Mutating a minibinder against a tetratricopeptide repeat protein

The target was a tetratricopeptide repeat protein with this sequence: MDLLEEYRRANFTFESGDPLGASRMLEPIVEAEPGNAAVRLLLARAYFNSAQLNRAEEQLRTLIERDPSDHYAHHVLGRTLERAGRFSEALPHLRLAAAMHRHNDYDEAVRRAEAWVGKNGGRTEYAAEQSGPEQSGPEQSGPE

The starting design was a 76-residue minibinder: SEEALRQVEDILEAARDILEQMPRSARREVAEAEASDEELSGEQSPPGIIRRAPRVARNFVRAILRKPQQVLEDAQ

Backbone model:
Amino acid sequence: MDLLEEYRRANFTFESGDPLGASRMLEPIVEAEPGNAAVRLLLARAYFNSAQLNRAEEQLRTLIERDPSDHYAHHVLGRTLERAGRFSEALPHLRLAAAMHRHNDYDEAVRRAEAWVGKNGGRTEYAAEQSGPEQSGPEQSGPE
Amino acid sequence: SEEALRQVEDILEAARDILEQMPRSARREVAEAEASDEELSGEQSPPGIIRRAPRVARNFVRAILRKPQQVLEDAQ
């Protein structure tokens, strides 16, 4: 099996707007190369964009365990937790990403999560259903 | 520079919040895994809020601060 070719096909599927299909293609690639951070990150983004939030979280926490300084993984994890209605858990990851790397998308995510937490005082996921995050996926970026 | 110190401060604060949201059992399990000695402490300790954290928490923060801390040390 040519894993580079399969990765390119999965990436094309993802960029064509089929994140669910991309996730199915990426799963065996991550299994074959579990230490490949680039493939795992694309899988996490594909899970996020196909609303498989628990699976996205799992992949992102693995990335962060291996490289705690990965600001993009922290940002996407924060977005994932926010979309799951876990705003108090999301906020420090979003803040950490913004502190490590200046980016307008990071700053906006922090402000949005801070507004929600301040309004609800760290309330339950029930309150979070009223202010769900944007449905668009995170912007593609490796470490900048 | 003052900007670099502020960045480190912001990182430490966010990292502490992440660690404090870990379940108590997970924090205890991590502390037990750190039962090995802290004889790696030949390095300069991070700012004061991290000095009291378990070793795993300090290693997490060190990994995050590796690049900014190097920049600060080079600027001295």
């Amino acid at each position: 099996m040519d894993l580079l070719e399969e990765y390119r096909r999965a990436n094309f599927t993802f960029e064509s707007g089929d994140p669910l299909g991309a996730s199915r293609m990426l799963e065996p690639i991550v299994e074959a190369e579990p230490g490949n951070a680039a493939v795992r990150l694309l899988l996490a983004r594909a899970y996020f964009n196909s609303a498989q939030l628990n699976r996205a979280e799992e992949q992102l926490r693995t990335l962060i365990e291996r490289d705690p300084s990965d600001h993009y993984a922290h940002h996407v994890l924060g977005r994932t937790l926010e979309r799951a209605g876990r705003f108090s858990e999301a906020l420090p990851h979003l803040r950490l990403a913004a502190a490590m790397h200046r980016h307008n998308d990071y700053d906006e995510a922090v402000r949005r999560a801070e507004a929600w937490v301040g309004k609800n005082g760290g309330r339950t996921e029930y309150a979070a259903e009223q202010s769900g995050p944007e449905q668009s996926g995170p912007e593609q970026s490796g470490p900048e | 520079s003052e900007e670099a110190l502020r960045q480190v401060e912001d990182i430490l604060e966010a990292a502490r919040d992440i660690l404090e949201q870990m379940p108590r059992s997970a924090r205890r399990e991590v502390a037990e895994a750190e039962a090995s000695d802290e004889e790696l402490s030949g390095e300069q300790s991070p700012p004061g809020i991290i000095r009291r954290a378990p070793r795993v928490a300090r290693n997490f923060v060190r990994a995050i601060l590796r690049k900014p801390q190097q920049v600060l040390e080079d600027a001295q």

The site combined a helical stretch of the target with a loop carrying its P68. On binder helix 1, I11, A14 and I18 covered a largely nonpolar patch around target L96, flanked by hydrogen bonds from binder Q7 and Q21. On binder helix 3, F60, A63 and I64 gathered around target P68. All structures and effects came from a computer model's assessment of the interface, not from measurement. Each step mutated the incumbent, the best design so far.

Step 1 was E20K, at a binder helix 1 glutamate with no lasting target contact. Following the mutation, the complex showed about the same predicted binding, and the incumbent stayed. The lysine found no steady partner either, which probably explains why reversing the charge mattered so little.

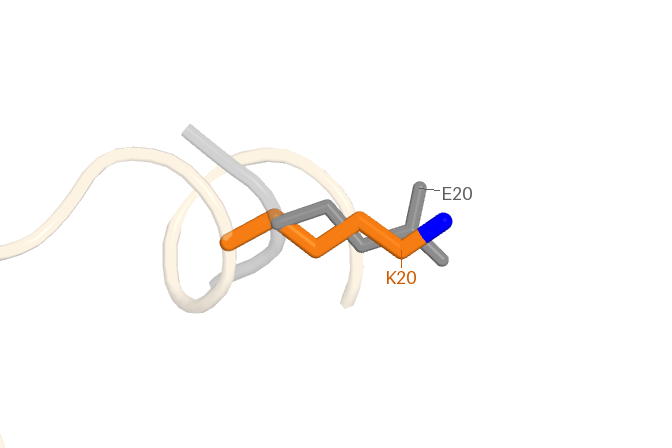
E20K, with the old side chain gray and the new one orange; target residues, blue in the close-ups, are too distant to appear here. In every panel, a dashed line is a polar contact in that particular model; the text follows the consensus of the predictions, so the two can differ.

Step 2, A26V, changed a binder helix 2 alanine that did not engage the target. Swapping in valine left a weaker predicted binder, which could not be placed reliably on the target. Contacts did not explain the loss, though valine branches close to the backbone and suits helices less well than alanine.

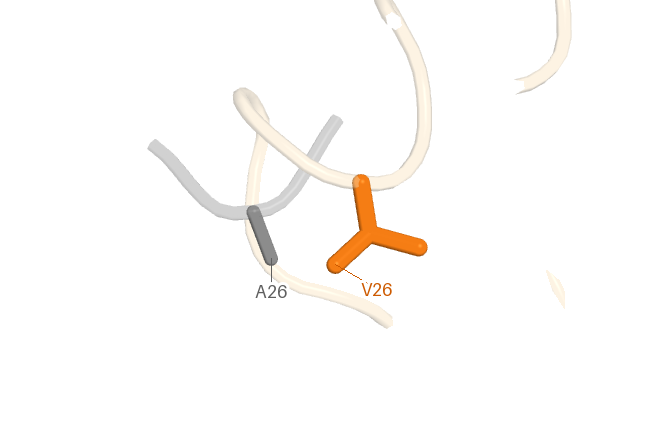
A26V laid onto the earlier pose, with no target residue near enough to draw.

Step 3 was A14W, where the binder's alanine lay against target R95 and L96. In this variant, the predicted hold on the target was far weaker. No dependable bound arrangement emerged, and a space suited to a methyl group probably could not take tryptophan's double ring.

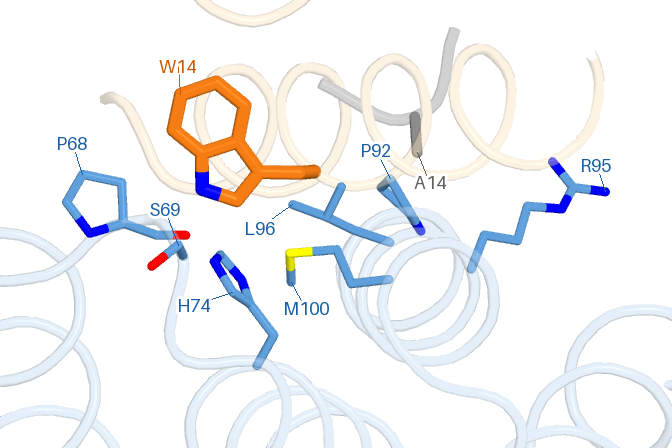
A14W laid onto the earlier pose, among target residues including P92, R95 and L96.

Step 4 combined I11N/Q21N/I64R. Binder I11 had touched target L96, A99 and M100, Q21 had hydrogen-bonded to the backbone of target S88, and I64 had met target P68, L96 and M100. The variant was predicted to bind far more loosely than the incumbent, and its placement was uncertain. Putting polar groups on a hydrophobic patch was a plausible cause, but no single mutation could be blamed.

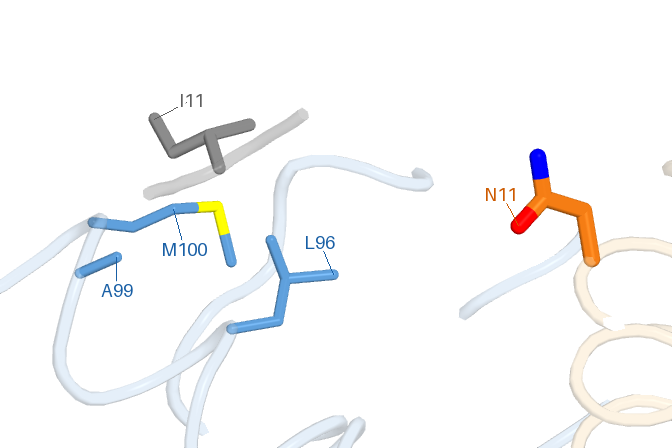
I11N laid onto the earlier pose, with target L96, A99 and M100.

Step 5 was Q7L/D17I/R66I. Binder Q7 had hydrogen-bonded to the backbone of target A99, D17 had rested on target P92, and R66 had no regular target partner. Following these mutations, modelled binding was greatly impaired, with no trustworthy pose. Leucine's side chain cannot make glutamine's hydrogen bond, which may have contributed.

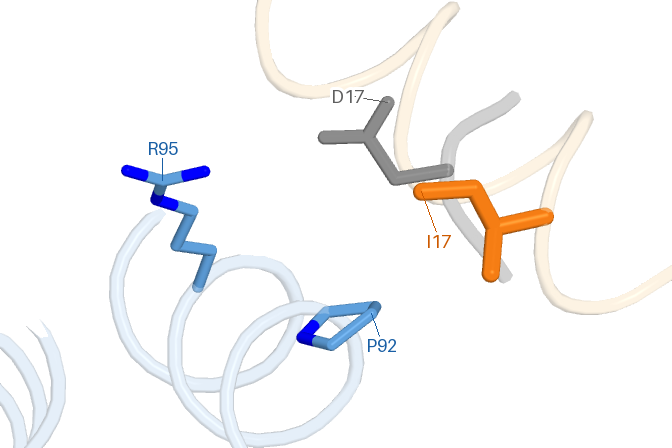
D17I beside target P92 and R95.

Step 6, I18M, replaced a binder isoleucine nestled against target P92, H93 and L96. Swapping in methionine left a much weaker predicted binder whose contacts could not be assigned. Both residues are hydrophobic, so the site probably depended on isoleucine's compact, branched shape, which a longer, flexible chain would not reproduce.

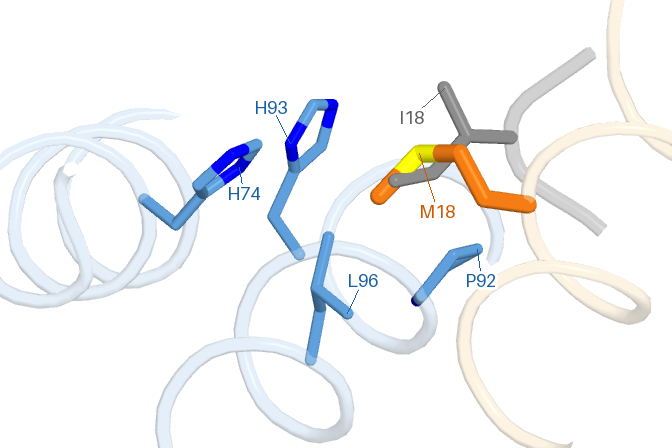
I18M with target H74, P92, H93 and L96.

Step 7 was I64V, shortening the binder residue that spanned target P68, L96 and M100. In this variant, the computed hold was essentially unchanged, and the incumbent was kept. Valine still reached target P68 and L96 but lost M100, suggesting that this particular contact was dispensable.

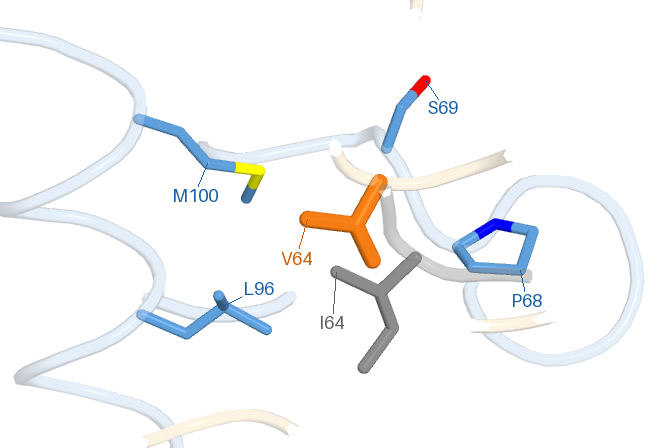
I64V with target P68, S69, L96 and M100, the old binder laid onto the new pose.

Step 8 introduced D10Y/I11V/Q21P. Binder D10 had only grazed target A99, I11 had covered target L96, A99 and M100, and Q21 had bonded to target S88. Predicted binding was far looser than the incumbent's, without a clear docking position. Proline can disrupt a helix and lacks glutamine's amide, while valine offers less packing surface, but neither effect could be separated from the tyrosine's.

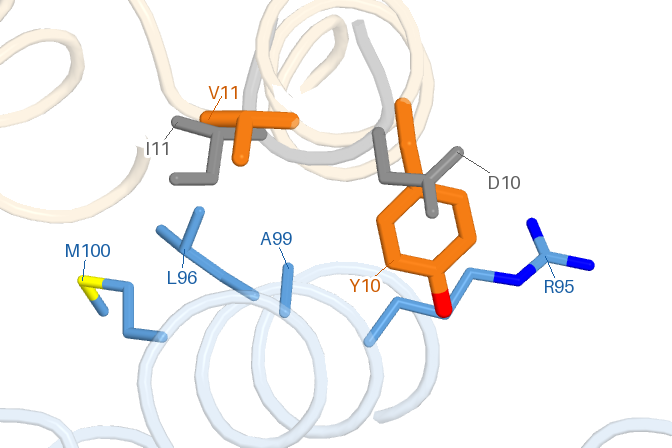
I11V and D10Y with target R95, L96, A99 and M100.

Step 9 was D10R/A14V/I64W, at binder residues that had respectively brushed target A99, met R95 and L96, and bridged P68, L96 and M100. Following the change, the complex showed severely impaired predicted binding and no reliable geometry. All three side chains grew, so crowding was a reasonable guess.

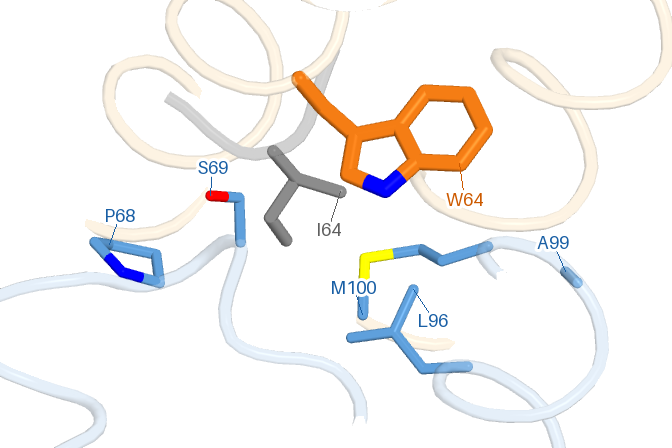
I64W laid onto the earlier pose, near target residues including P68, L96 and M100.

Step 10, A14F/Q21E/I64L, altered two binder residues touching target L96 and the glutamine bonded to target S88. Swapping these in left a far weaker predicted binder with no settled placement. Phenylalanine may have crowded position 14 as tryptophan seemed to, and charged glutamate cannot donate a hydrogen bond, though neither was tested alone.

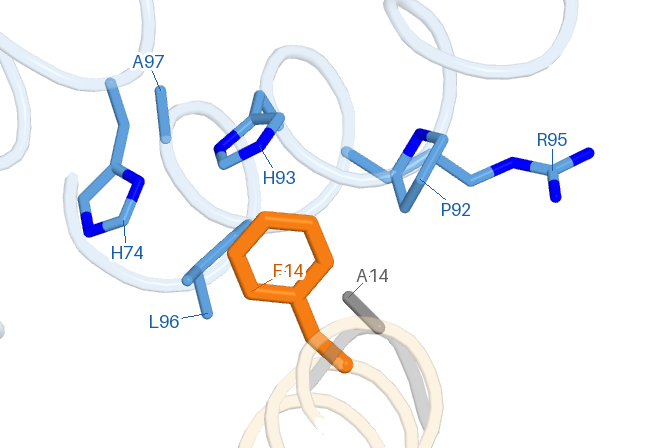
A14F laid onto the earlier pose, with target residues including P92, H93, R95 and L96.

Step 11 was D17I/I18L/Q21L. Binder D17 and I18 had shared target P92, with I18 also reaching target H93 and L96, while Q21 held target S88. In this variant, the modelled hold was much weaker and the contacts were uncertain. That fitted a need for isoleucine's shape at position 18, without isolating it.

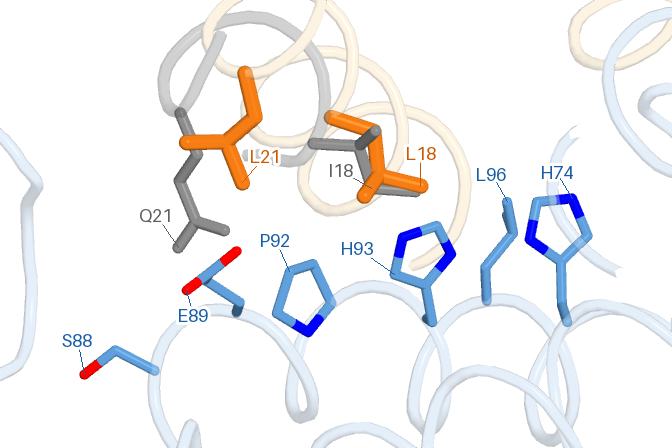
I18L and Q21L with target residues including S88, P92, H93 and L96.

Step 12 made D10Y alone, at the binder aspartate that skimmed target A99. The variant was expected to bind far more loosely than the incumbent and had no convincing pose. So faint an original contact did not explain the loss, although the aromatic ring may have been hard to accommodate. This mutation could have sufficed to cause the drop in step 8.

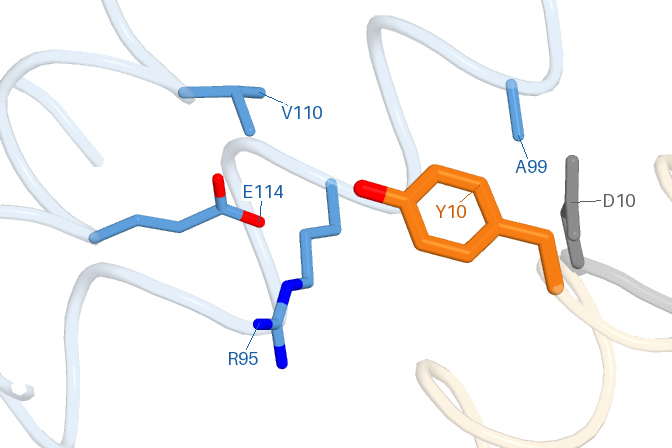
D10Y with target R95, A99, V110 and E114.

Step 13 was A63I, at a binder helix 3 alanine resting on target P68. Following the mutation, the complex showed improved predicted binding, and this variant became the incumbent. Isoleucine kept the contact with target P68, while binder V56 newly met target E65. The larger side chain may have covered the proline ring better or subtly repositioned helix 3.

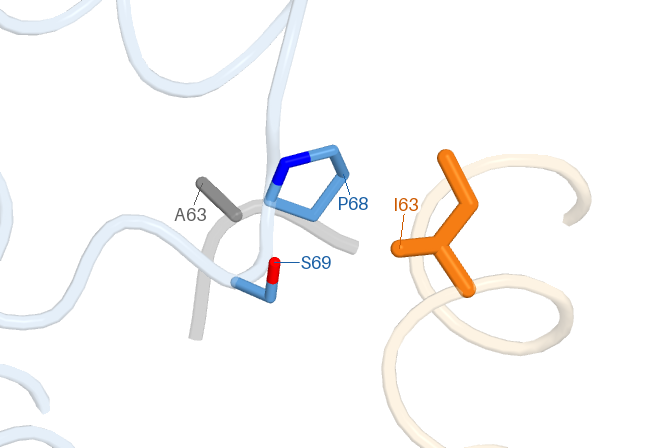
A63I with target P68 and S69, the old binder laid onto the new pose.

Step 14 applied E20P/E32A/I63A. Binder E20 and, in helix 2, E32 had no persistent target contacts, while I63 lay on target P68. Swapping in the trio left a much weaker predicted binder that could not be docked with confidence. Beyond undoing A63I, the step placed a proline in helix 1. Since lysine had been tolerated there, backbone distortion seemed likelier than a need for the glutamate.

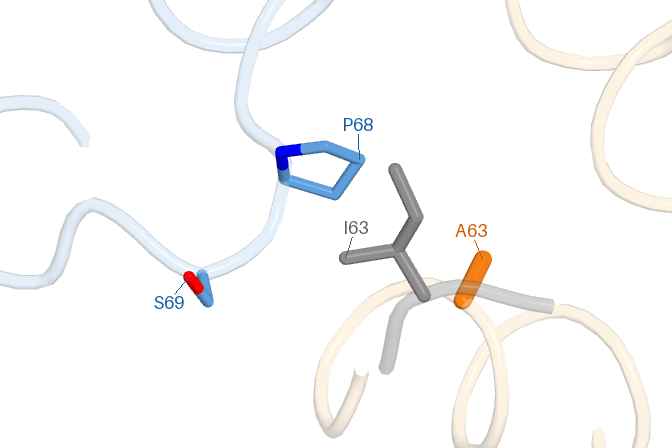
I63A beside target P68 and S69.

Step 15 was Q21L alone, replacing the binder glutamine that hydrogen-bonded to the backbone of target S88. In this variant, the predicted hold was weaker, so the A63I design remained the incumbent. Leucine leaned against target E89 instead, but that packing apparently did not repay the lost hydrogen bond.

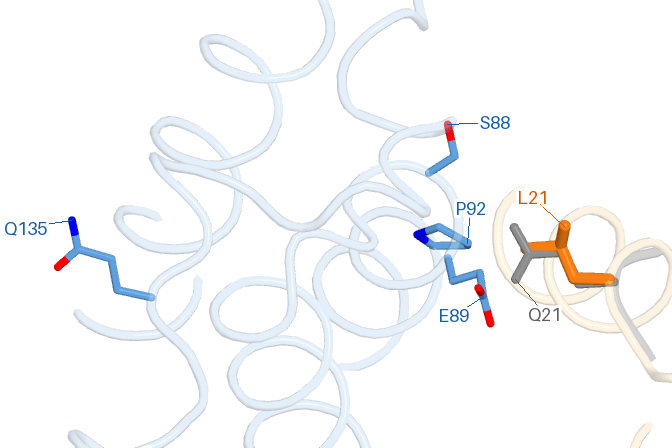
Q21L with target S88, E89, P92 and Q135.

Step 16 combined D10E/I63A/P68A. Binder D10 had lightly touched target A99, I63 had sat on target P68, and the binder's own P68, in helix 3, had no stable target contact. The variant was predicted to bind far more tightly than the incumbent and replaced it. Binder E10 still only grazed target A99, A63 kept the contact with target P68, and A68 found no steady partner, so these contacts did not explain the gain. Alanine and glutamate favor helices more than proline and aspartate do, and may have steadied the binder's fold.

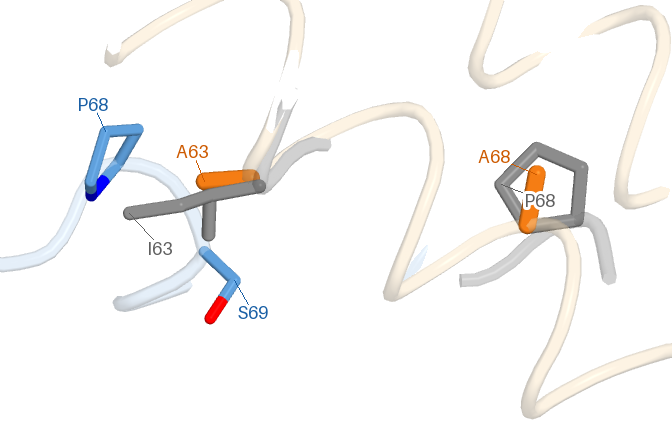
Binder mutations I63A and P68A, with target P68 and S69.

The best design overall came from step 16: SEEALRQVEEILEAARDILEQMPRSARREVAEAEASDEELSGEQSPPGIIRRAPRVARNFVRAILRKAQQVLEDAQ

With position 63 back to alanine, it differed from the start only by D10E/P68A. That pair gave far better predicted binding than the starting design and a confidently modelled interface, though each mutation's share remained unknown.

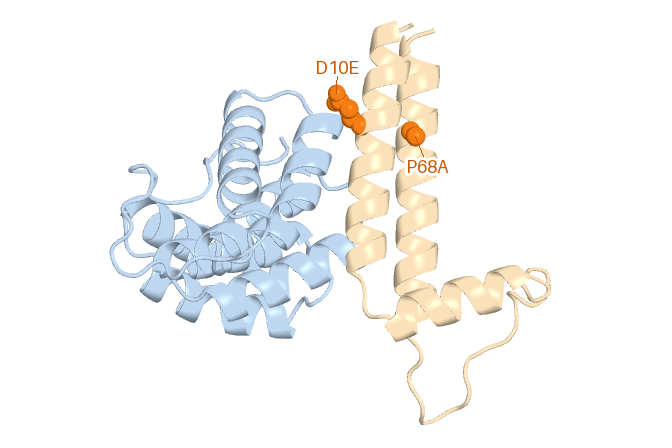
The final complex, with the target pale blue, the binder pale orange and side chains that differ from the start as orange spheres.

Against this target, the predictions favored closely fitted nonpolar side chains on binder helix 1: isoleucine at 11 over target L96, A99 and M100, a small alanine at 14 against target R95 and L96, and isoleucine at 18 against target P92, H93 and L96. Binder D17 added packing against target P92. Glutamines at binder 7 and 21 bonded to the target backbone at A99 and S88, with the clearer evidence for Q21, which also touched target E89 in the best design.

On binder helix 3, the favored surface was mostly hydrophobic. F60 and A63 met target P68, V56 met target E65, I64 met target L96, and K67 met target M100. There was some latitude here, since in the starting design isoleucine helped at 63 and valine was tolerated at 64. The predictions also favored glutamate at binder 10 together with alanine at binder 68. They argued against bulk at 14, methionine at 18, tyrosine at 10, leucine at 21, valine at 26 and, more tentatively, prolines within the binder's helices or polar replacements for the residues covering target L96.